The starting design was a 67-residue minibinder that lay with its first and fourth helices against the gamma subunit of sarcosine oxidase from Roseobacteraceae.

Target sequence: MRDDTALWDAPRDPAEPIDLGPARLTPVHLTRQTLVSGPNVLSQTDLPLVDWPGAAPSGPYAVTLRRDRLLLVNAPETPDGWNDATRQASSDVTDAYTVFDLTGDALPLLRRGAEITPDIPSRSTARLLFGLGVFLYRMEDAKTYRLHVPRAHAEALVTHFEKAASHLNSGSRAPGPVLGPLTMRS

Starting binder sequence: GKLTRRERRSKYFDQMFQEVQRAQLQGRGEELRNPENLERFLRERLPDLSEDDFRVVKSVAKAYLNF

Predicted complex (target, then binder):
Amino acid sequence: MRDDTALWDAPRDPAEPIDLGPARLTPVHLTRQTLVSGPNVLSQTDLPLVDWPGAAPSGPYAVTLRRDRLLLVNAPETPDGWNDATRQASSDVTDAYTVFDLTGDALPLLRRGAEITPDIPSRSTARLLFGLGVFLYRMEDAKTYRLHVPRAHAEALVTHFEKAASHLNSGSRAPGPVLGPLTMRS
Amino acid sequence: GKLTRRERRSKYFDQMFQEVQRAQLQGRGEELRNPENLERFLRERLPDLSEDDFRVVKSVAKAYLNF
Repeated sequence: MRDDTALWDAPRDPAEPIDLGPARLTPVHLTRQTLVSGPNVLSQTDLPLVDWPGAAPSGPYAVTLRRDRLLLVNAPETPDGWNDATRQASSDVTDAYTVFDLTGDALPLLRRGAEITPDIPSRSTARLLFGLGVFLYRMEDAKTYRLHVPRAHAEALVTHFEKAASHLNSGSRAPGPVLGPLTMRS
Repeated sequence: GKLTRRERRSKYFDQMFQEVQRAQLQGRGEELRNPENLERFLRERLPDLSEDDFRVVKSVAKAYLNF
């Protein structure tokens, strides 16, 4: 006998900002996330496209995942399914992804989880971060990084950030009596 | 207990991501980047989905696996 509530026992979603020392990870509520696939999605959208590193605006926008796949953020509702006229499939995926903004001194933390090159553009925002599949890009302020992570992986991602922050902020490498990093190596 | 459609869909997204991640950690990620294999994999693990919900969950799995 299957009980749907037993399957619902998913990891907790973070509700509060998380202090990572010089950086901060803040849960973000988005009104809607819509996954759209089709051969012409890039040319058919009226929304600003957000590639890597990105400059996502405050209004609705389209995050590029592939040449034929977009994640629409806060766009008007679209019925799930195939549209013959546009040759697009749309899916409401609002509840599939947890969204965070990483603010402050974000780059050192991101670089512990992936090779992050903000000065090298890419047509896709999709990447692995700490081995987890995410969509990662910057907001138009060029300081805030926005992450979409599968809801099921959100707790693991937060744990990875906390461990990375603890390592970077430990003070074991803080300025002080200089013995030389190499003289402290075994 | 009974879940709304939205709560049920969210649960199935979560279960799908957990199962796909497990398969990737076991070295089976490339296997799942085949549409027939992915469909079989998802049908076996999420047998109770409506066809509409299955299509949505499959589209998200495809997006995730195309990293």

The binder's first helix placed Phe13 and Phe17 on a patch formed by target Val93, Ala96, Tyr97 and Pro150, with salt bridges nearby. Its fourth helix ran from target Asp80 and Ser91 past Leu35 to His153. All structures and effects described here were computed, and none was measured.

The first step, R6E/Y12D/S59A, brought a large predicted loss in complex formation. Binder Arg6 had formed a salt bridge with target Asp95, and binder Ser59 a hydrogen bond with target Ser91, while Tyr12 had no steady partner. The variant could not be placed reliably. Repulsion between glutamate and Asp95 is a plausible cause, although the mutations were not separated.

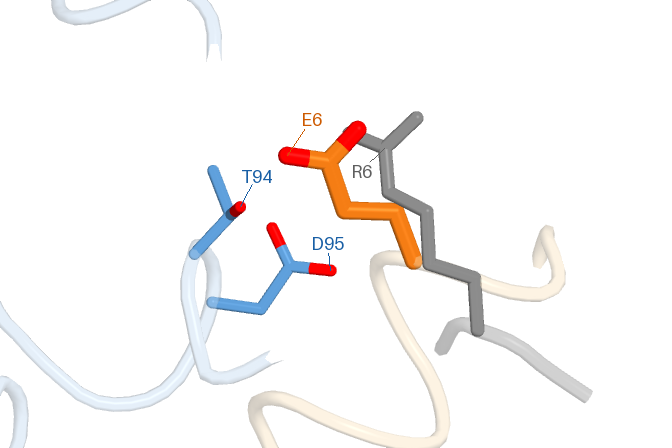
R6E beside target Thr94 and Asp95, overlaid on the earlier pose, with the old side chain gray, the new one orange and target residues blue. The close-ups each come from a single predicted structure, whose polar contacts are dashed; a bond that most other predictions lack is treated as absent in the text.

Against the starting design, D14R/A63D/F67Q was predicted to be a much weaker binder. No dependable pose emerged. The mutations replaced binder Asp14, which had paired with target Arg151, with a like charge, and put a carboxylate where binder Ala63 had rested on target Leu35 and Arg69. Either could have been costly; the terminal Phe67 had made no consistent contact.

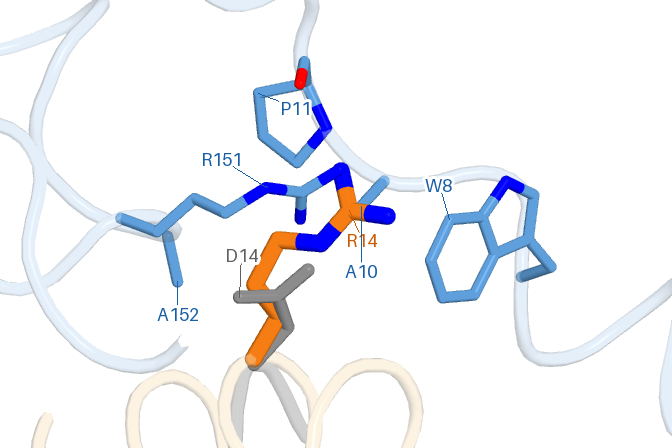
D14R overlaid on the earlier pose, near target Trp8, Arg151 and Ala152.

In the N66L variant, the modelled interaction was greatly weakened. Asn66, in the binder's terminal loop, had only grazed target Arg66 and Arg69, yet leucine left the binder without a clear placement. Such light contacts do not explain the size of the loss.

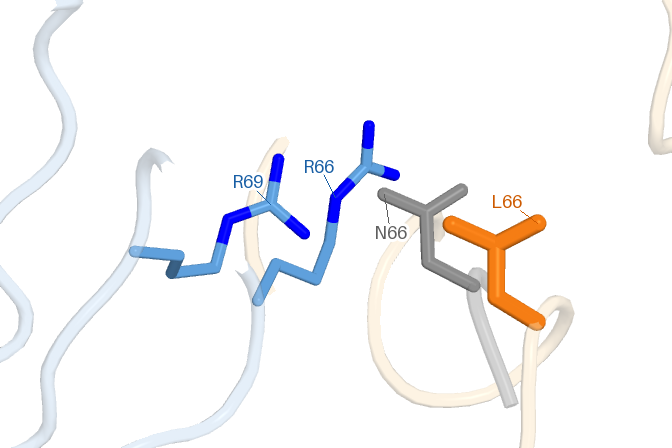
N66L near target Arg66 and Arg69.

With N66I, affinity was expected to decrease sharply. Isoleucine lay against target Arg66 and binder Phe67 reached target Arg127 and Leu128, but contacts with target Tyr97, Arg69 and Gly133 were lost elsewhere. Together, the two substitutions suggest that this loop position suits polar asparagine better than an aliphatic side chain.

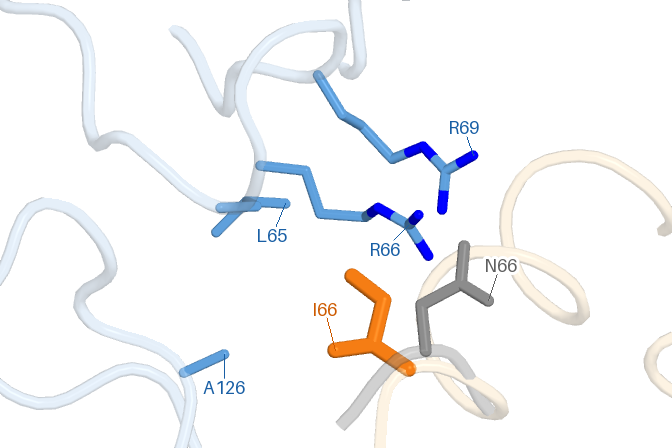
N66I among target Leu65, Arg66, Arg69 and Ala126.

For P47M, predicted affinity stayed about level. Neither proline nor methionine in this binder loop made steady contact with the target, which probably accounts for the tolerance. The mutation was not kept.

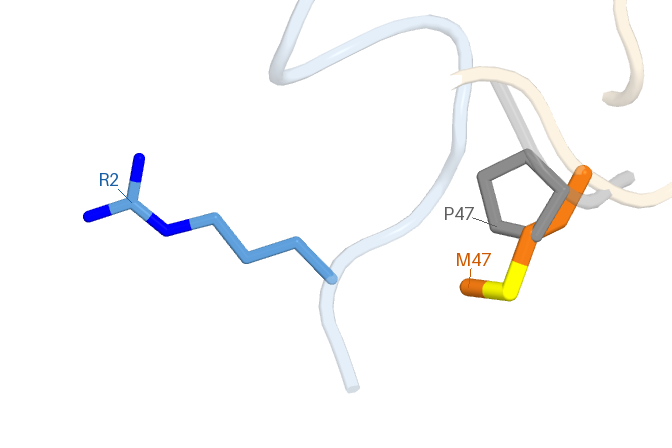
P47M shown with target Arg2.

The computed consequence of R8E/Q18L/K62E was a loss of binding. On the binder, Leu18 settled against target Ala152, which glutamine had only brushed, position 8 remained free, and position 62 still skimmed target Arg69. These contacts offer no clear cause, though two charge reversals made the binder more negative and may have contributed.

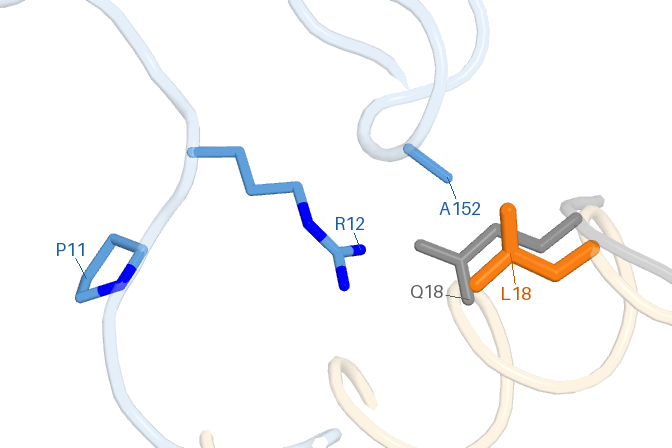
Q18L near target Pro11, Arg12 and Ala152.

Compared with the starting design, still the best design so far, F13Y was predicted to bind more weakly. Tyrosine retained the ring's contacts with target Val93 and Ala96, touched Asp95 and hydrogen-bonded to the backbone of Asp92, while binder Phe17 lost target Ala96. The new bond may not have repaid the cost of burying a hydroxyl and disturbing the neighbouring ring.

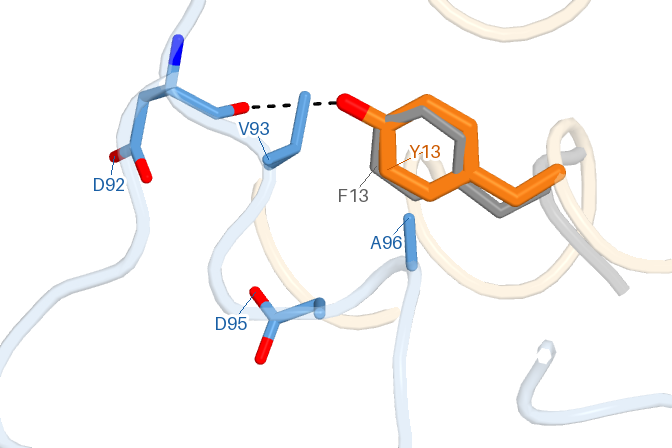
F13Y with target Asp92, Val93, Asp95 and Ala96.

In V56M, the modelled interaction was essentially preserved. Methionine on the fourth helix met target Asp80 and Ser91 as valine had, although binder Phe17 and Val60 lost contact with target Ala96 and Val93, respectively. The site appeared to accept a longer nonpolar side chain without benefit, and valine was retained.

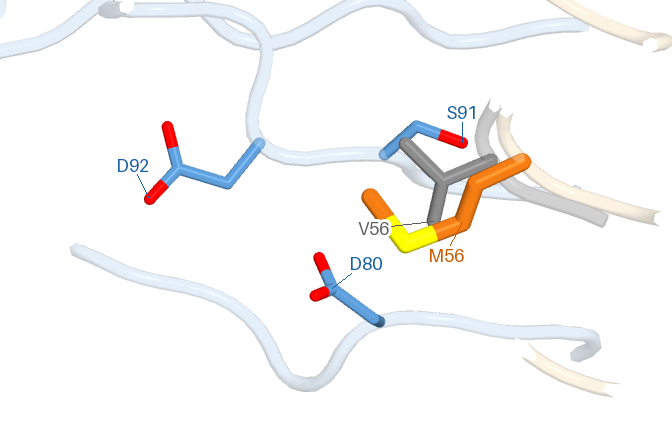
V56M beside target Asp80, Ser91 and Asp92.

With R8K/D14N/S59L, a large decrease in affinity was predicted. Binder Asn14 hydrogen-bonded to the backbone of target Ala152 but lacked aspartate's salt bridge to Arg151. Binder Leu59 exchanged the hydrogen bond to target Ser91 for contact with Leu35, and position 8 stayed unengaged. The lost polar pairings probably mattered, in unknown proportions.

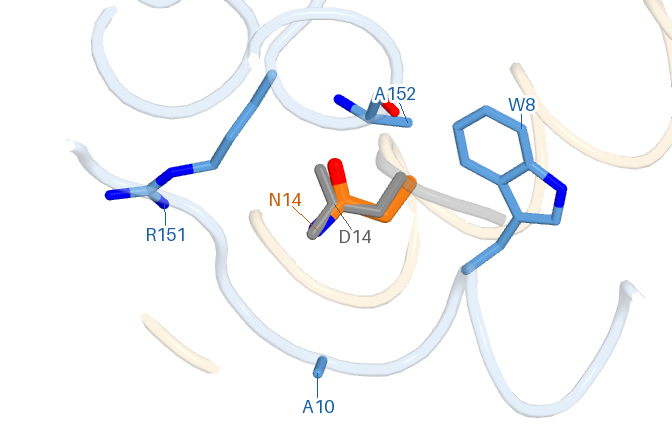
D14N near target Trp8, Ala10, Arg151 and Ala152.

For S10R, predicted affinity rose relative to the starting design. Serine on the first helix had hydrogen-bonded to the backbone of target Asp95; arginine formed salt bridges with target Asp13 and Asp95 and lay against Arg151. Binder Asp14 also gained contact with target Pro11. Reaching the carboxylates apparently outweighed the nearby like charge, and this variant became the best design so far.

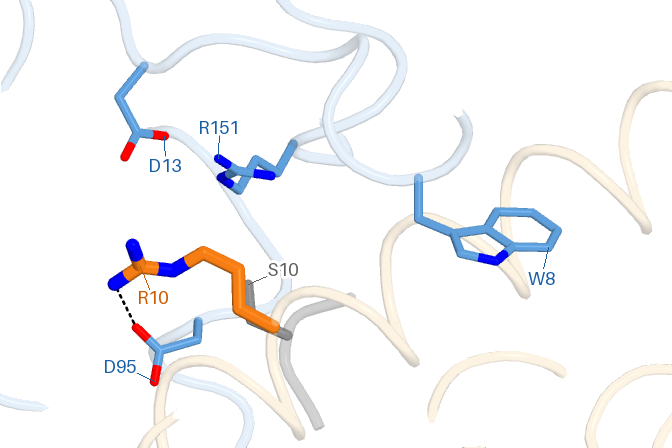
S10R among target Trp8, Asp13, Asp95 and Arg151.

Adding K11Q/F13S/D14Y to the S10R design produced a large computed loss in complex formation. Binder Lys11 had leaned on target Trp8, Phe13 had covered target Val93, Asp95 and Ala96, and Asp14 had paired with target Arg151. The variant had no trustworthy pose, plausibly because a hydrophobic anchor and a salt bridge disappeared together.

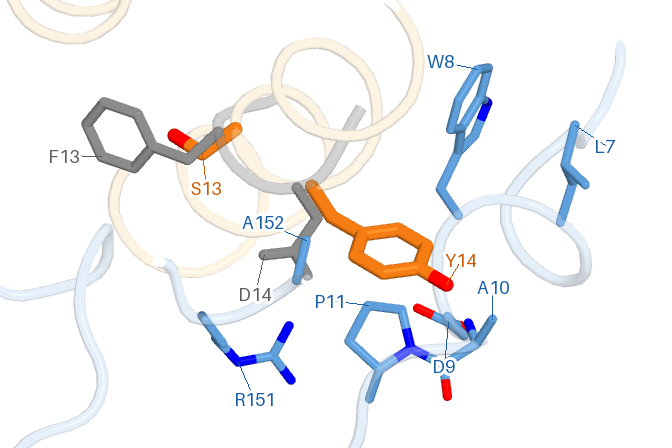
F13S and D14Y overlaid on the earlier pose, with target Trp8, Pro11, Arg151 and Ala152.

Versus the best design so far, F13I was a far weaker binder in the prediction. Isoleucine kept target Ala96 but no longer reached Val93 or Asp95, and binder Asp14 and Val56 lost target Pro11 and Asp80, respectively. Taken with F13Y, this suggests that the patch prefers a broad, flat ring without a polar tip.

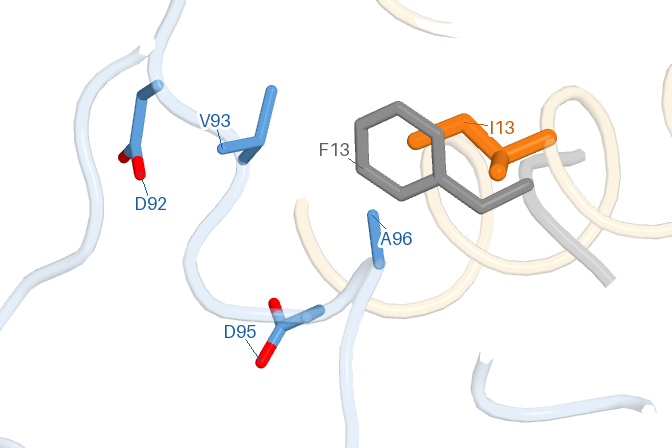
F13I with target Asp92, Val93, Asp95 and Ala96.

In E19R/V56S/A63R, the computed interaction was severely weakened. Binder Ser56 only brushed target Asp80 and Ser91, where valine had packed, and position 19 remained out of contact. Binder Arg63 reached target Phe135 but brought its charge close to target Arg69, and the pose shifted. Both repulsion and poorer packing may have contributed.

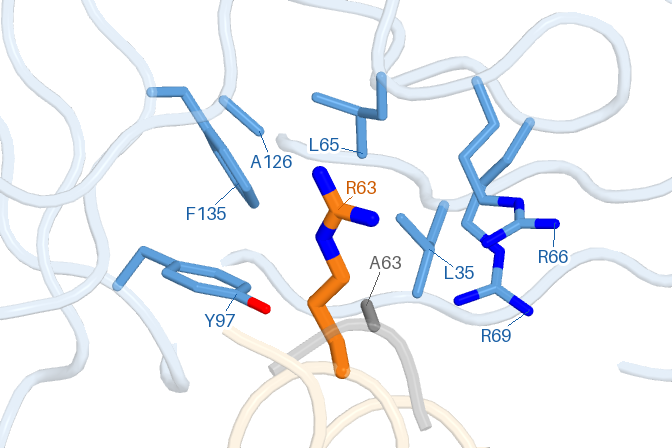
A63R amid target Leu35, Arg66, Arg69, Tyr97 and Phe135.

With Q18T, affinity was expected to fall steeply. Glutamine on the first helix had made only glancing contact with target Trp8, Pro11 and Ala152. The variant adopted a different pose, with threonine against target Gly81 and Trp82 and hydrogen-bonded to Ser90 and Ser91. Threonine's branched side chain is unfavourable in helices, but the original contacts do not explain the move.

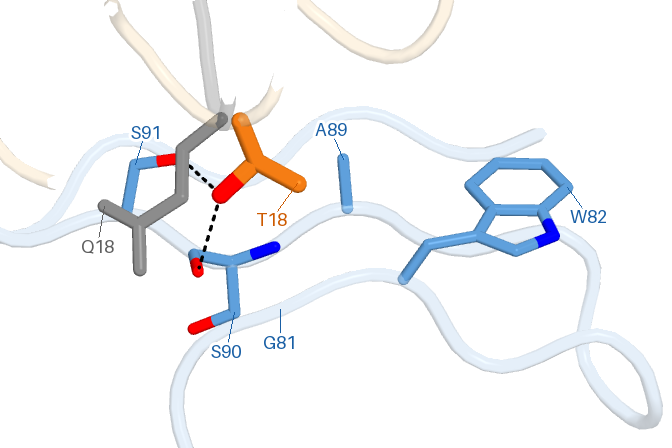
Q18T with the old binder overlaid on the variant's pose, near target Gly81, Trp82, Ser90 and Ser91.

For R5K/K58L/A63V, predicted affinity rose above that of the best design so far. Binder positions 5 and 58 had no steady partners before or after, whereas Val63 kept alanine's contacts with target Leu35 and Arg69 and added Phe135. Binder Tyr64 gained a hydrogen bond to target His153, and binder Phe67 settled on target Ala126 and Arg127. In exchange, binder Gln21 left His153, and the terminal loop gave up backbone hydrogen bonds to target Arg66 and Arg69. Fuller packing by valine is a reasonable explanation, though no variant isolated it. All three mutations were kept.

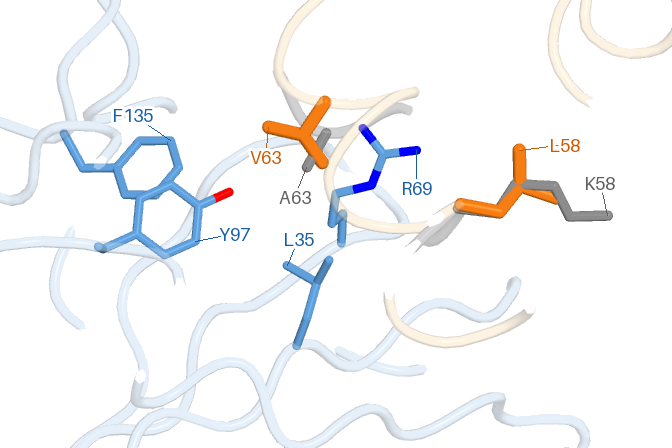
A63V and K58L with target Leu35, Arg69, Tyr97 and Phe135.

The best design overall carried R5K/S10R/K58L/A63V and was predicted to bind far better than the start, through a confidently modelled interface.

Final binder sequence: GKLTKRERRRKYFDQMFQEVQRAQLQGRGEELRNPENLERFLRERLPDLSEDDFRVVLSVAKVYLNF

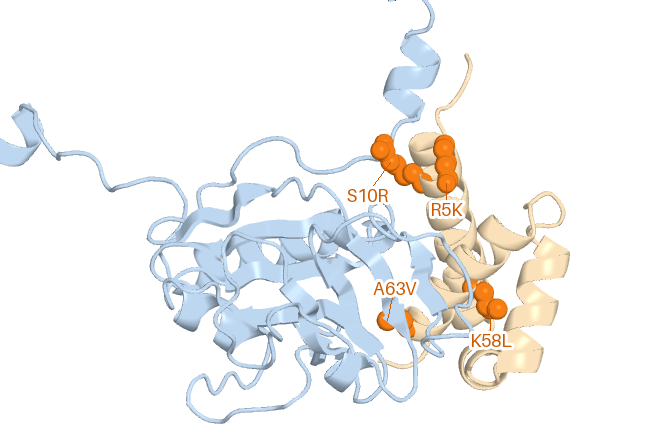
The final complex, with the target pale blue, the binder pale orange and side chains that differ from the start as orange spheres.

For this target, the predictions favoured a first helix combining complementary charges with aromatic packing. Binder Arg6 and Arg10 faced target Asp95, Arg9 faced target Asp80, and Asp14 faced target Arg151. Phenylalanine at binder position 13 covered target Val93 and Ala96, with binder Phe17 alongside on target Pro150 and Ala152.

On the fourth helix and tail, they favoured nonpolar residues at 56 and 60, serine at 59 for target Ser91, and a compact hydrophobic side chain at 63 against target Leu35 and Phe135, with aromatic rings at 64 and 67 completing the interface. They argued against tyrosine or isoleucine at 13, threonine at 18 and aliphatic residues at 66. On the less direct evidence of combined mutations, they also disfavoured breaking the salt bridges at 6 and 14 or placing either charge at 63.